Interviewer: The target is recombination protein RecR from Mycobacterium tuberculosis: MFEGPVQDLIDELGKLPGIGPKSAQRIAFHLLSVEPSDIDRLTGVLAKVRDGVRFCAVCGNVSDNERCRICSDIRRDASVVCIVEEPKDIQAVERTREFRGRYHVLGGALDPLSGIGPDQLRIRELLSRIGERVDDVDVTEVIIATDPNTEGEATATYLVRMLRDIPGLTVTRIASGLPMGGDLEFADELTLGRALAGRRVLA

The starting minibinder is: MTYKEGWEIAKQEVKEMFKKKLEENPGKYDITTEEVFEIVDEIFEKMIDVHLKMRKKRPERFGKKIDD

Backbone model:
Amino acid sequence: MFEGPVQDLIDELGKLPGIGPKSAQRIAFHLLSVEPSDIDRLTGVLAKVRDGVRFCAVCGNVSDNERCRICSDIRRDASVVCIVEEPKDIQAVERTREFRGRYHVLGGALDPLSGIGPDQLRIRELLSRIGERVDDVDVTEVIIATDPNTEGEATATYLVRMLRDIPGLTVTRIASGLPMGGDLEFADELTLGRALAGRRVLA
Amino acid sequence: MTYKEGWEIAKQEVKEMFKKKLEENPGKYDITTEEVFEIVDEIFEKMIDVHLKMRKKRPERFGKKIDD
């Protein structure tokens, strides 16, 4: 509808996940209305990310270095690995302040509807990490913390089968719970079923 | 339960998960339940192969014989 650089911007924004044509146009015109220094700052940050951000060779987290801060932290328990789908999930677990182990980032979840299979995930890297020592420590527990949805549960099911019966390795699954503040009668069947299955003994 | 039986059970569980997702979202995906099942079969075939290769590489860590 537009021409030249404005249309180019709309087109590039529309390629982003979750951004449709209307949203792309709205964002593009917002960017035209801000101060030029705001655009310069955004452009600079994008360039810094493109040029300077890399992925941890051990766990796949975003990192400034070959190993991320968590994988380099000697205070962390290297024998416990929490498996997450994306680097951003690490921040969610870290906010609890309850976890003192390390992470493994899969880079997604199994999704046959989108064509995402094991070759697109860091599963071989996970097996190598379990089969070989990192920092001279054997992994003795894997916590599966993929999302509580179809893709995340399918991924958990696969990982449990792959990792079951490895000597000295305990495999656990983060409990699936009902959303905070939700009514039980409005919970979907999968969420309620998983919450009942994941109940814990309190006495 | 044999190794093969355990993988088959897991595969059927995953098939049911995605069958249910399709049923709950009619018209959203351009794919049939039968096509999804075929893709899940392929995914598990690849995963079984990857798992067996790693066990052969490091039997002292991954445990031993896969008889099936």
């Amino acid at each position: 509808m537009f021409e030249g650089p404005v249309q180019d911007l709309i087109d590039e924004l529309g390629k982003l996940p979750g951004i449709g044509p209307k949203s792309a146009q709205r964002i593009a015109f917002h960017l035209l209305s801000v101060e030029p220094s705001d655009i310069d700052r955004l452009t600079g940050v994008l360039a810094k990310v493109r040029d300077g951000v890399r992925f941890c060779a051990v766990c796949g987290n975003v990192s400034d270095n070959e190993r991320c801060r968590i994988c380099s932290d000697i205070r962390r328990d290297a024998s416990v690995v929490c498996i997450v789908e994306e680097p951003k999930d690490i921040q969610a677990v870290e906010r609890t302040r309850e976890f003192r182990g390390r992470y493994h980032v899969l880079g997604g979840a199994l999704d046959p509807l989108s064509g995402i299979g094991p070759d697109q995930l860091r599963i071989r890297e996970l097996l190598s990490r379990i089969g070989e020592r990192v920092d001279d420590v054997d992994v003795t527990e894997v916590i599966i913390a993929t999302d509580p949805n179809t893709e995340g549960e399918a991924t958990a099911t696969y990982l449990v089968r792959m990792l079951r019966d490895i000597p000295g390795l305990t495999v656990t699954r983060i409990a699936s719970g009902l959303p905070m503040g939700g009514d039980l009668e409005f919970a979907d069947e999968l969420t309620l079923g998983r919450a009942l299955a994941g109940r814990r003994v309190l006495a | 339960m044999t190794y093969k039986e355990g993988w088959e059970i897991a595969k059927q569980e995953v098939k049911e998960m995605f069958k249910k997702k399709l049923e709950e979202n009619p018209g959203k995906y351009d794919i049939t339940t039968e096509e999804v099942f075929e893709i899940v079969d392929e995914i598990f075939e690849k995963m079984i192969d990857v798992h067996l290769k790693m066990r052969k590489k490091r039997p002292e860590r991954f445990g031993k014989k896969i008889d099936d």

Designer: All structures and binding changes here are computed predictions, not measurements.

Interviewer: In the binder, W7 touches target Y158, R161 and M162, I31 grazes L113, and R61 hydrogen-bonds to the target backbone at I130, V139 and P167. How does W7F/I31W/R61I compare with the starting baseline?

Designer: Its predicted affinity falls far short. No reliable bound arrangement emerges. Isoleucine cannot make arginine's side-chain hydrogen bonds, which may contribute.

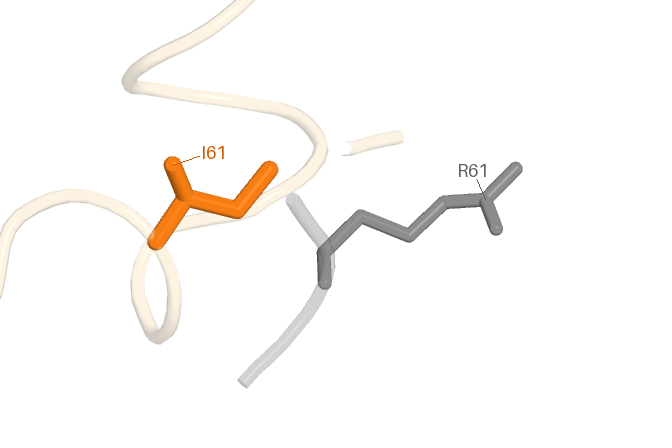
R61I, with the old binder overlaid on the new pose, the old side chain gray and the new orange; target residues, otherwise blue, are too distant to appear. In every panel, a dashed line is a polar contact in that particular model; the description keeps to bonds found in a majority of the models.

Interviewer: Binder A10 touches target R161, Y29 touches L113, I43 meets L110, G117 and P118, and F62 covers L127, I130, G131 and I166. Does A10R/Y29L/I43F/F62P hurt or help?

Designer: It hurts predicted binding greatly. Binder F43 adds contacts, but P62 leaves its hydrophobic patch and R10 approaches target R164. Lost packing and charge repulsion are plausible causes.

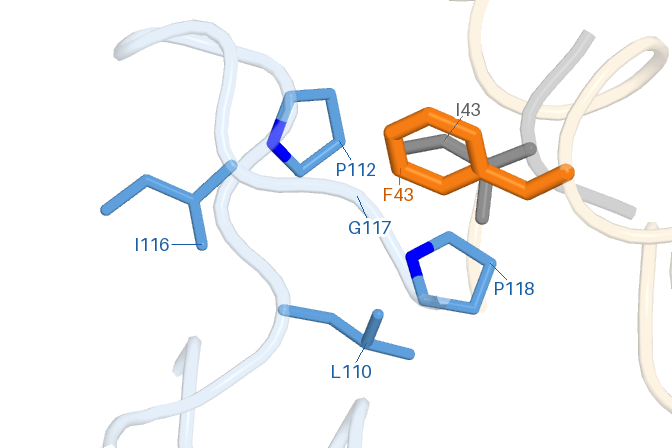
I43F beside target L110, P112, I116, G117 and P118.

Interviewer: Binder G6 and A10 lie by target R161, F18 sits between the D111–L113 loop and T150, E151 and A154, and M47 touches P118 and Y158. Would G6Y/A10Y/F18Y/M47V be stronger or weaker?

Designer: Much weaker, by prediction. The binder cannot be placed confidently, so crowding by the tyrosines is only a guess.

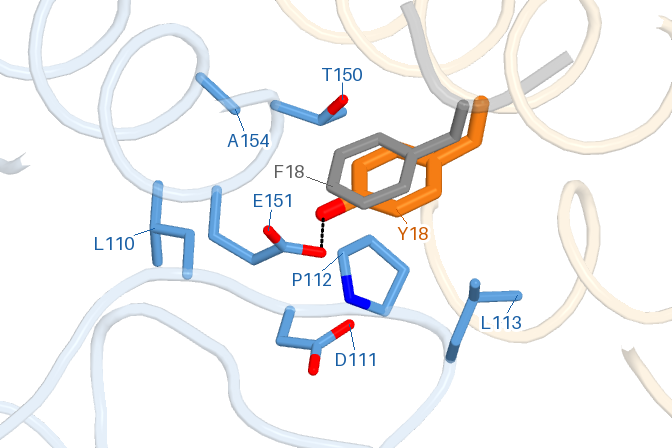
F18Y among target P112, L113, T150, E151 and A154.

Interviewer: Binder H51 hydrogen-bonds to target M162's backbone. Does G6D/I31V/H51W/F62I, which also changes two glancing contacts and the loop phenylalanine, enhance binding?

Designer: No, it reduces predicted binding. Binder D6 pairs with target R161 and R164, and W51 keeps the hydrogen bond, but I62 retains only target I166. Reduced coverage there may outweigh the salt bridges.

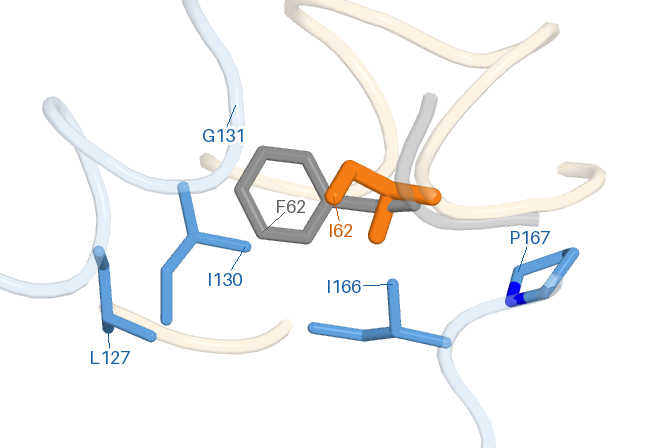
F62I near target L127, I130, G131 and I166.

Interviewer: On the binder's second helix, M47 meets target P118 and Y158, M54 meets L127, and R55 grazes R164 and D165. Is M47V/M54I/R55Y worth synthesizing for tighter binding?

Designer: Probably not; predicted binding looks unchanged. Binder V47 and Y55 make no lasting contact, while I54 adds target S128 and G131, perhaps compensating.

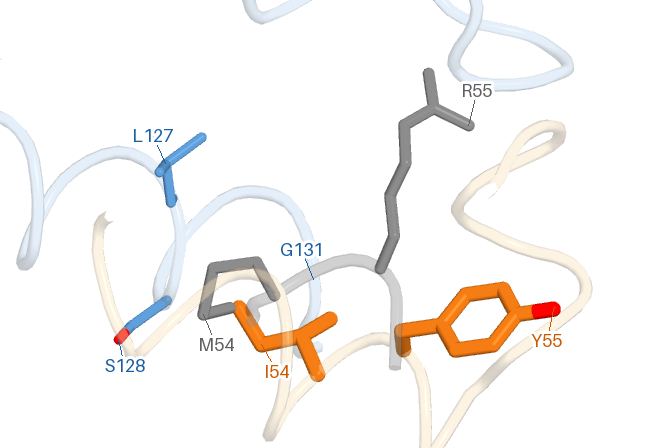
M54I/R55Y with target L127, S128 and G131, the old binder overlaid on the new pose.

Interviewer: Binder Y29 rests on target L113, and I39 on P112. How does Y29F/I39M compare with the baseline?

Designer: It matches closely in predicted affinity. Both replacements keep their partners, suggesting that these nonpolar contacts tolerate different shapes.

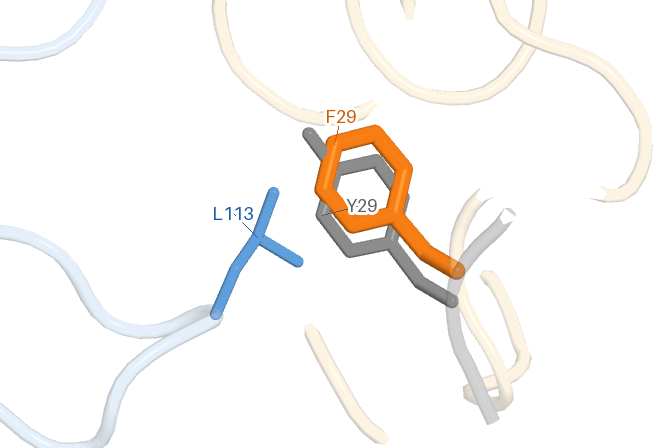
Y29F beside target L113.

Interviewer: Binder W7 and M47 share target Y158, while M17 touches E153 and A154. Say whether W7M/M17E/M47F hurts or helps.

Designer: Neither, in the prediction. Binder F47 adds target L121 and I123, but M7 loses M162 and E17 merely brushes T150. The gains and losses may cancel.

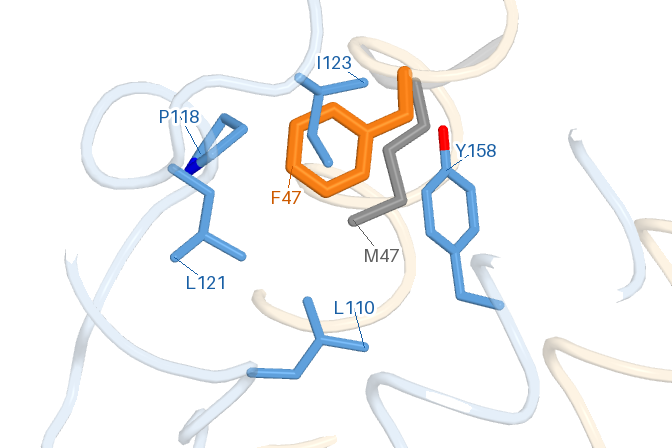
M47F with target P118, L121, I123 and Y158, the old binder overlaid on the new pose.

Interviewer: Binder F18 bridges a target loop and helix, M47 touches target P118 and Y158, and H51 bonds to M162. Would F18L/M47I/H51F be stronger or weaker?

Designer: Far weaker, as modelled. Binder I47 and F51 find hydrophobic partners, but F51 cannot make the hydrogen bond, and L18 reaches only target P112 and L113. The shorter reach may contribute, though no edit is isolated.

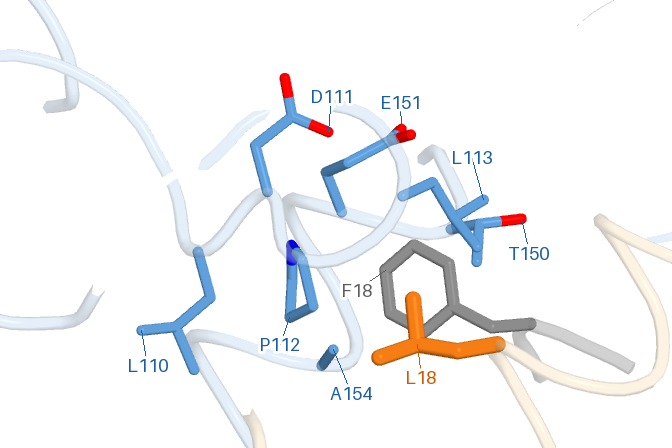
F18L among target P112, L113, T150, E151 and A154.

Interviewer: Binder E13 grazes target T157, G63 grazes P167, and K20 has no consistent partner. Does E13L/K20R/G63M enhance binding?

Designer: No, computed binding is essentially unaltered. Binder L13 settles against target T157 and R20 against L202, but binder M54 and R58 lose contacts, possibly offsetting that.

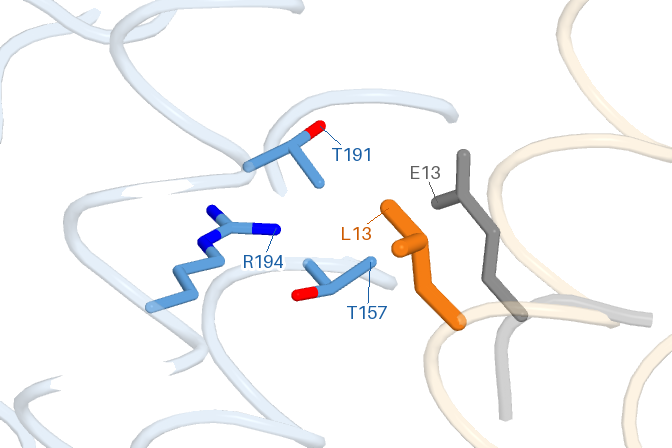
E13L with target T157, T191 and R194.

Interviewer: Binder W7 lies against target Y158, R161 and M162, L22 against L113, and M47 against P118 and Y158. Is W7Q/L22V/M47R worth making?

Designer: No, the prediction is that it probably binds worse. Binder Q7 hydrogen-bonds to target R161 but loses its other partners, and R47 finds none. Polar groups may suit this largely nonpolar patch poorly.

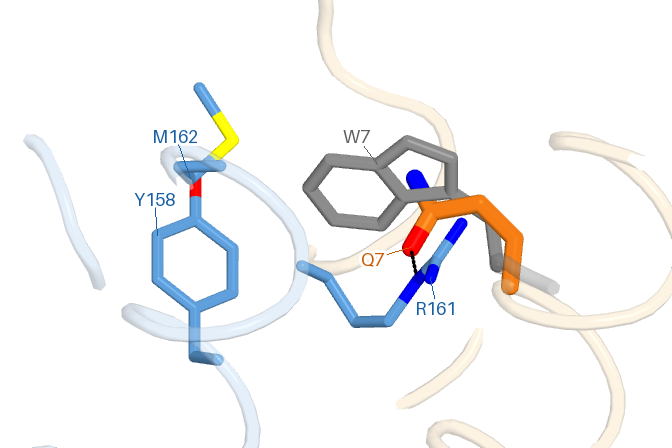
W7Q beside target Y158, R161 and M162.

Interviewer: Binder V14 touches target A154 and T157, next to the bridging F18, while M47 meets target P118 and Y158. How does V14Y/F18V/M47Y compare?

Designer: It probably falls short of the baseline in predicted affinity. Binder Y47 hydrogen-bonds to target D119 and Y14 reaches L110 and P112, but V18 loses the target helix. The tyrosines may not repay that loss.

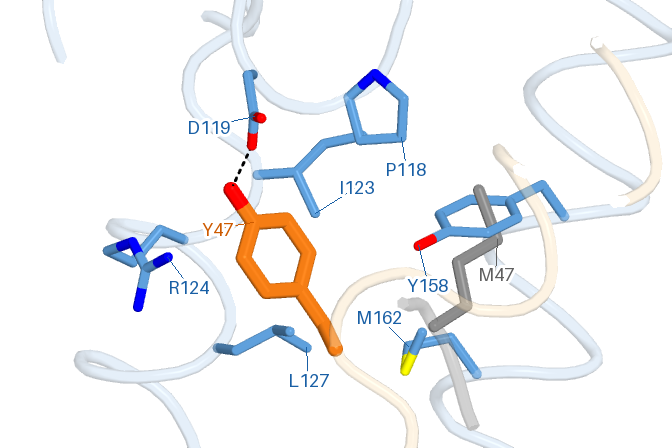
M47Y with target P118, D119, I123, R124 and L127, the old binder overlaid on the new pose.

Interviewer: Binder G6 skims target R161, Y29 touches L113, and M54 touches L127. Does G6D/Y29M/M54F hurt or help?

Designer: Neither, as computed. Binder D6 forms salt bridges with target R161 and R164, and F54 adds S128. Repulsion from target D165 and lost packing elsewhere may erase the benefit.

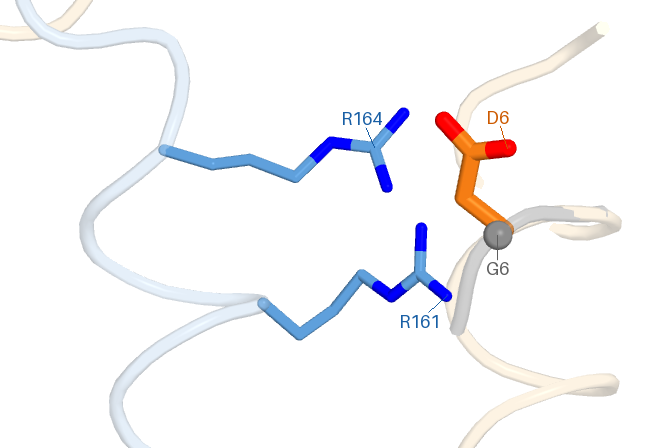
G6D beside target R161 and R164.

Interviewer: Binder Y3 grazes target R161, and loop residue R58 hydrogen-bonds to target G131's backbone. Would Y3F/R58H be stronger or weaker?

Designer: Stronger by prediction, so this candidate becomes the baseline. Binder F3 remains peripheral, while H58 keeps the bond and lies against target G131 and E132. Binder K57 also gains a salt bridge to E132. A closer fit at this helix end may explain the gain.

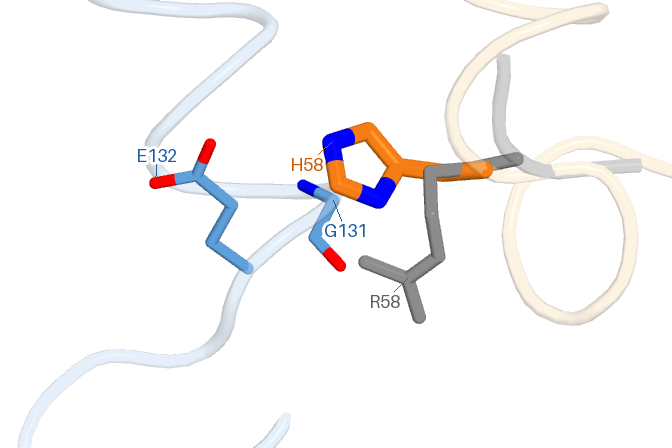
R58H beside target G131 and E132.

Interviewer: Binder W7 now touches target R161 and M162, V50 touches R124, and H51 rests on M162. Does W7F/V50M/H51W enhance binding?

Designer: Yes, it enhances predicted binding, and all three edits carry forward. Binder M50 spans target P118, I123, R124 and L127, W51 bonds to M162's backbone, and F7 only brushes R161. Methionine's reach plausibly helps, but it is not isolated. W7F and H51W each appeared in a losing candidate, so a combination's result need not apply to each member.

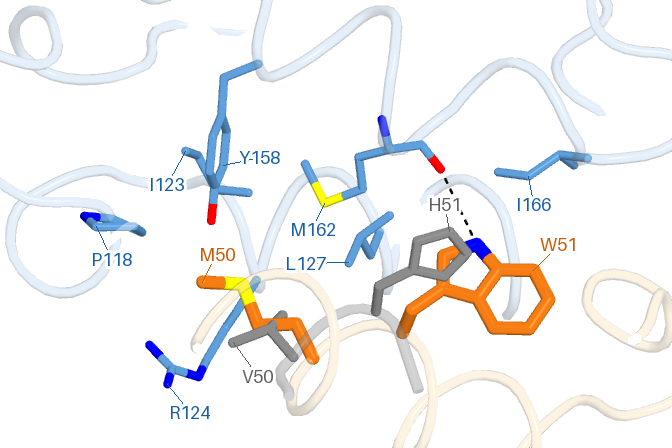
V50M/H51W among target P118, I123, R124, L127 and M162.

Interviewer: Binder F44 touches target Y158, W51 bonds to M162, and H58 lies against G131 and E132. Is F44Y/W51R/H58N worth synthesizing?

Designer: No, it is expected to bind worse. Binder R51 and N58 preserve hydrogen bonds to the target backbone, but their predecessors' packing disappears, and Y44 only skims target Y158. Hydrogen bonds alone may not replace that fit.

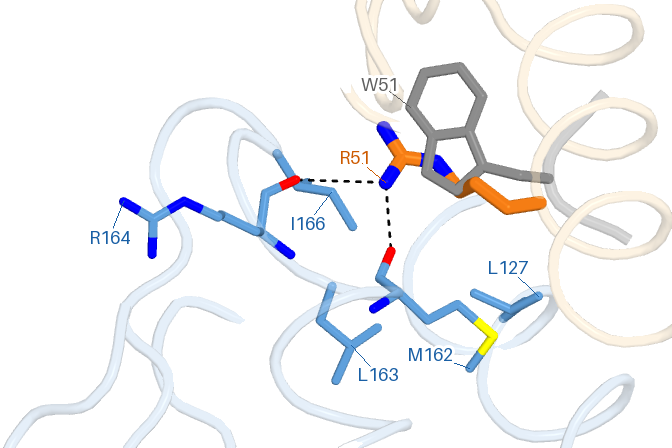
W51R near target M162, R164 and I166.

Interviewer: Binder F18 bridges the target loop and helix, Y29 and I39 touch target L113 and P112, and M50 covers the I123 patch. How does F18V/Y29F/I39Y/M50Y compare?

Designer: Its predicted affinity closely matches the baseline. Binder V18 keeps only target P112, but Y39 hydrogen-bonds to the G115 and G117 backbones, and Y50 to D119. These additions may compensate for the smaller side chain.

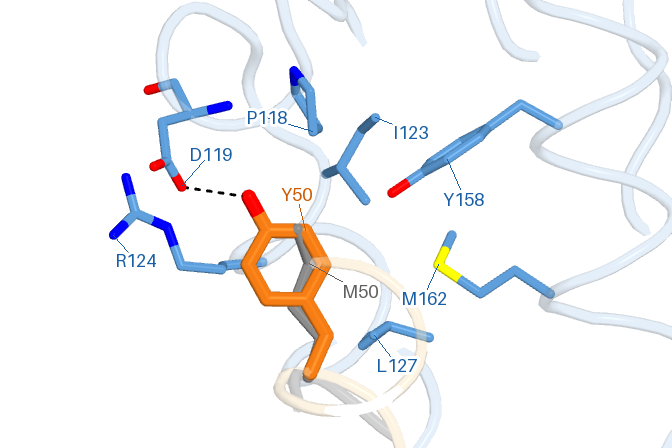
M50Y with target P118, D119, I123, R124 and L127, the old binder overlaid on the new pose.

Interviewer: Binder V36 touches target L113, V40 touches P112, W51 bonds to M162, and K53 has no regular partner. Say whether V36A/V40I/W51Q/K53E hurts or helps.

Designer: It helps slightly in the prediction and becomes the baseline. Binder E53 forms a salt bridge with target R124, Q51 keeps the backbone bond, I40 stays on P112, and A36 makes little contact. The charge reversal may supply the small gain, though four edits came together.

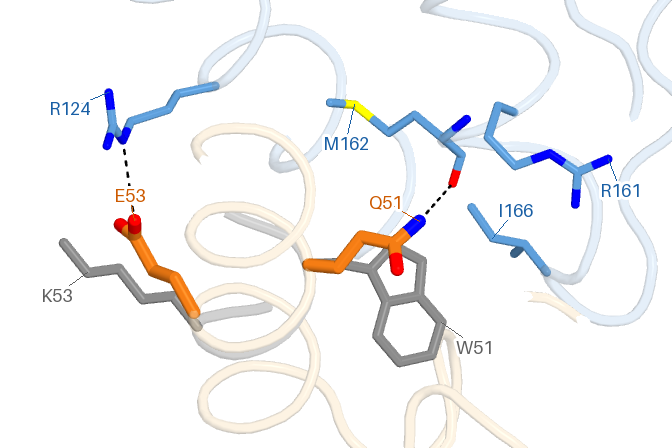
W51Q/K53E with target R124, R161, M162 and I166.

Interviewer: Binder K46 pairs with target D119 but sits near positive R124, while F62 covers L127, I130, G131 and I166. Would K46Y/F62M be stronger or weaker?

Designer: Neither; modelled binding is comparable, so the baseline stays. Binder Y46 trades the salt bridge for a hydrogen bond to target R124. Binder M62 keeps the three hydrophobic partners, suggesting that a long nonpolar chain can serve here.

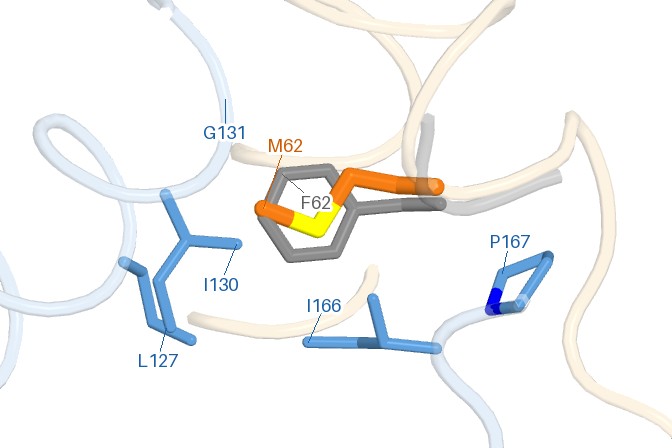
F62M beside target L127, I130, G131 and I166.

Interviewer: Which candidate is best overall?

Designer: The one carrying Y3F/W7F/V36A/V40I/V50M/H51Q/K53E/R58H, predicted to bind far better than the start: MTFKEGFEIAKQEVKEMFKKKLEENPGKYDITTEEAFEIIDEIFEKMIDMQLEMRKKHPERFGKKIDD

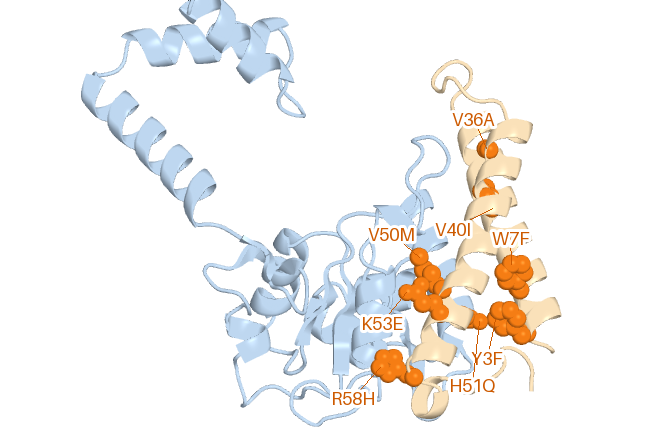
The final complex, with the target pale blue, the binder pale orange and side chains that differ from the start as orange spheres.

Interviewer: What does this target want from a binder?

Designer: The predictions favor broad nonpolar coverage. Binder F18 links the target's P112–L113 loop to the helix around A154, supported by hydrophobic side chains at binder positions 29, 39, 40 and 43. Methionines at binder positions 47 and 50 cover target Y158, M162, P118 and I123, while phenylalanine or methionine at 62 covers target L127, I130 and I166.

Around that core, they favor hydrogen bonds to the target backbone from binder Q51, H58 and R61, and salt bridges from binder K21 to target E151 and binder E53 to target R124.

They argue against proline or isoleucine at binder position 62, shrinking F18 without compensation, and arginine at 10, 47 or 51, although each warning comes from combined edits. Extra contacts often leave predicted binding unchanged when existing ones are lost.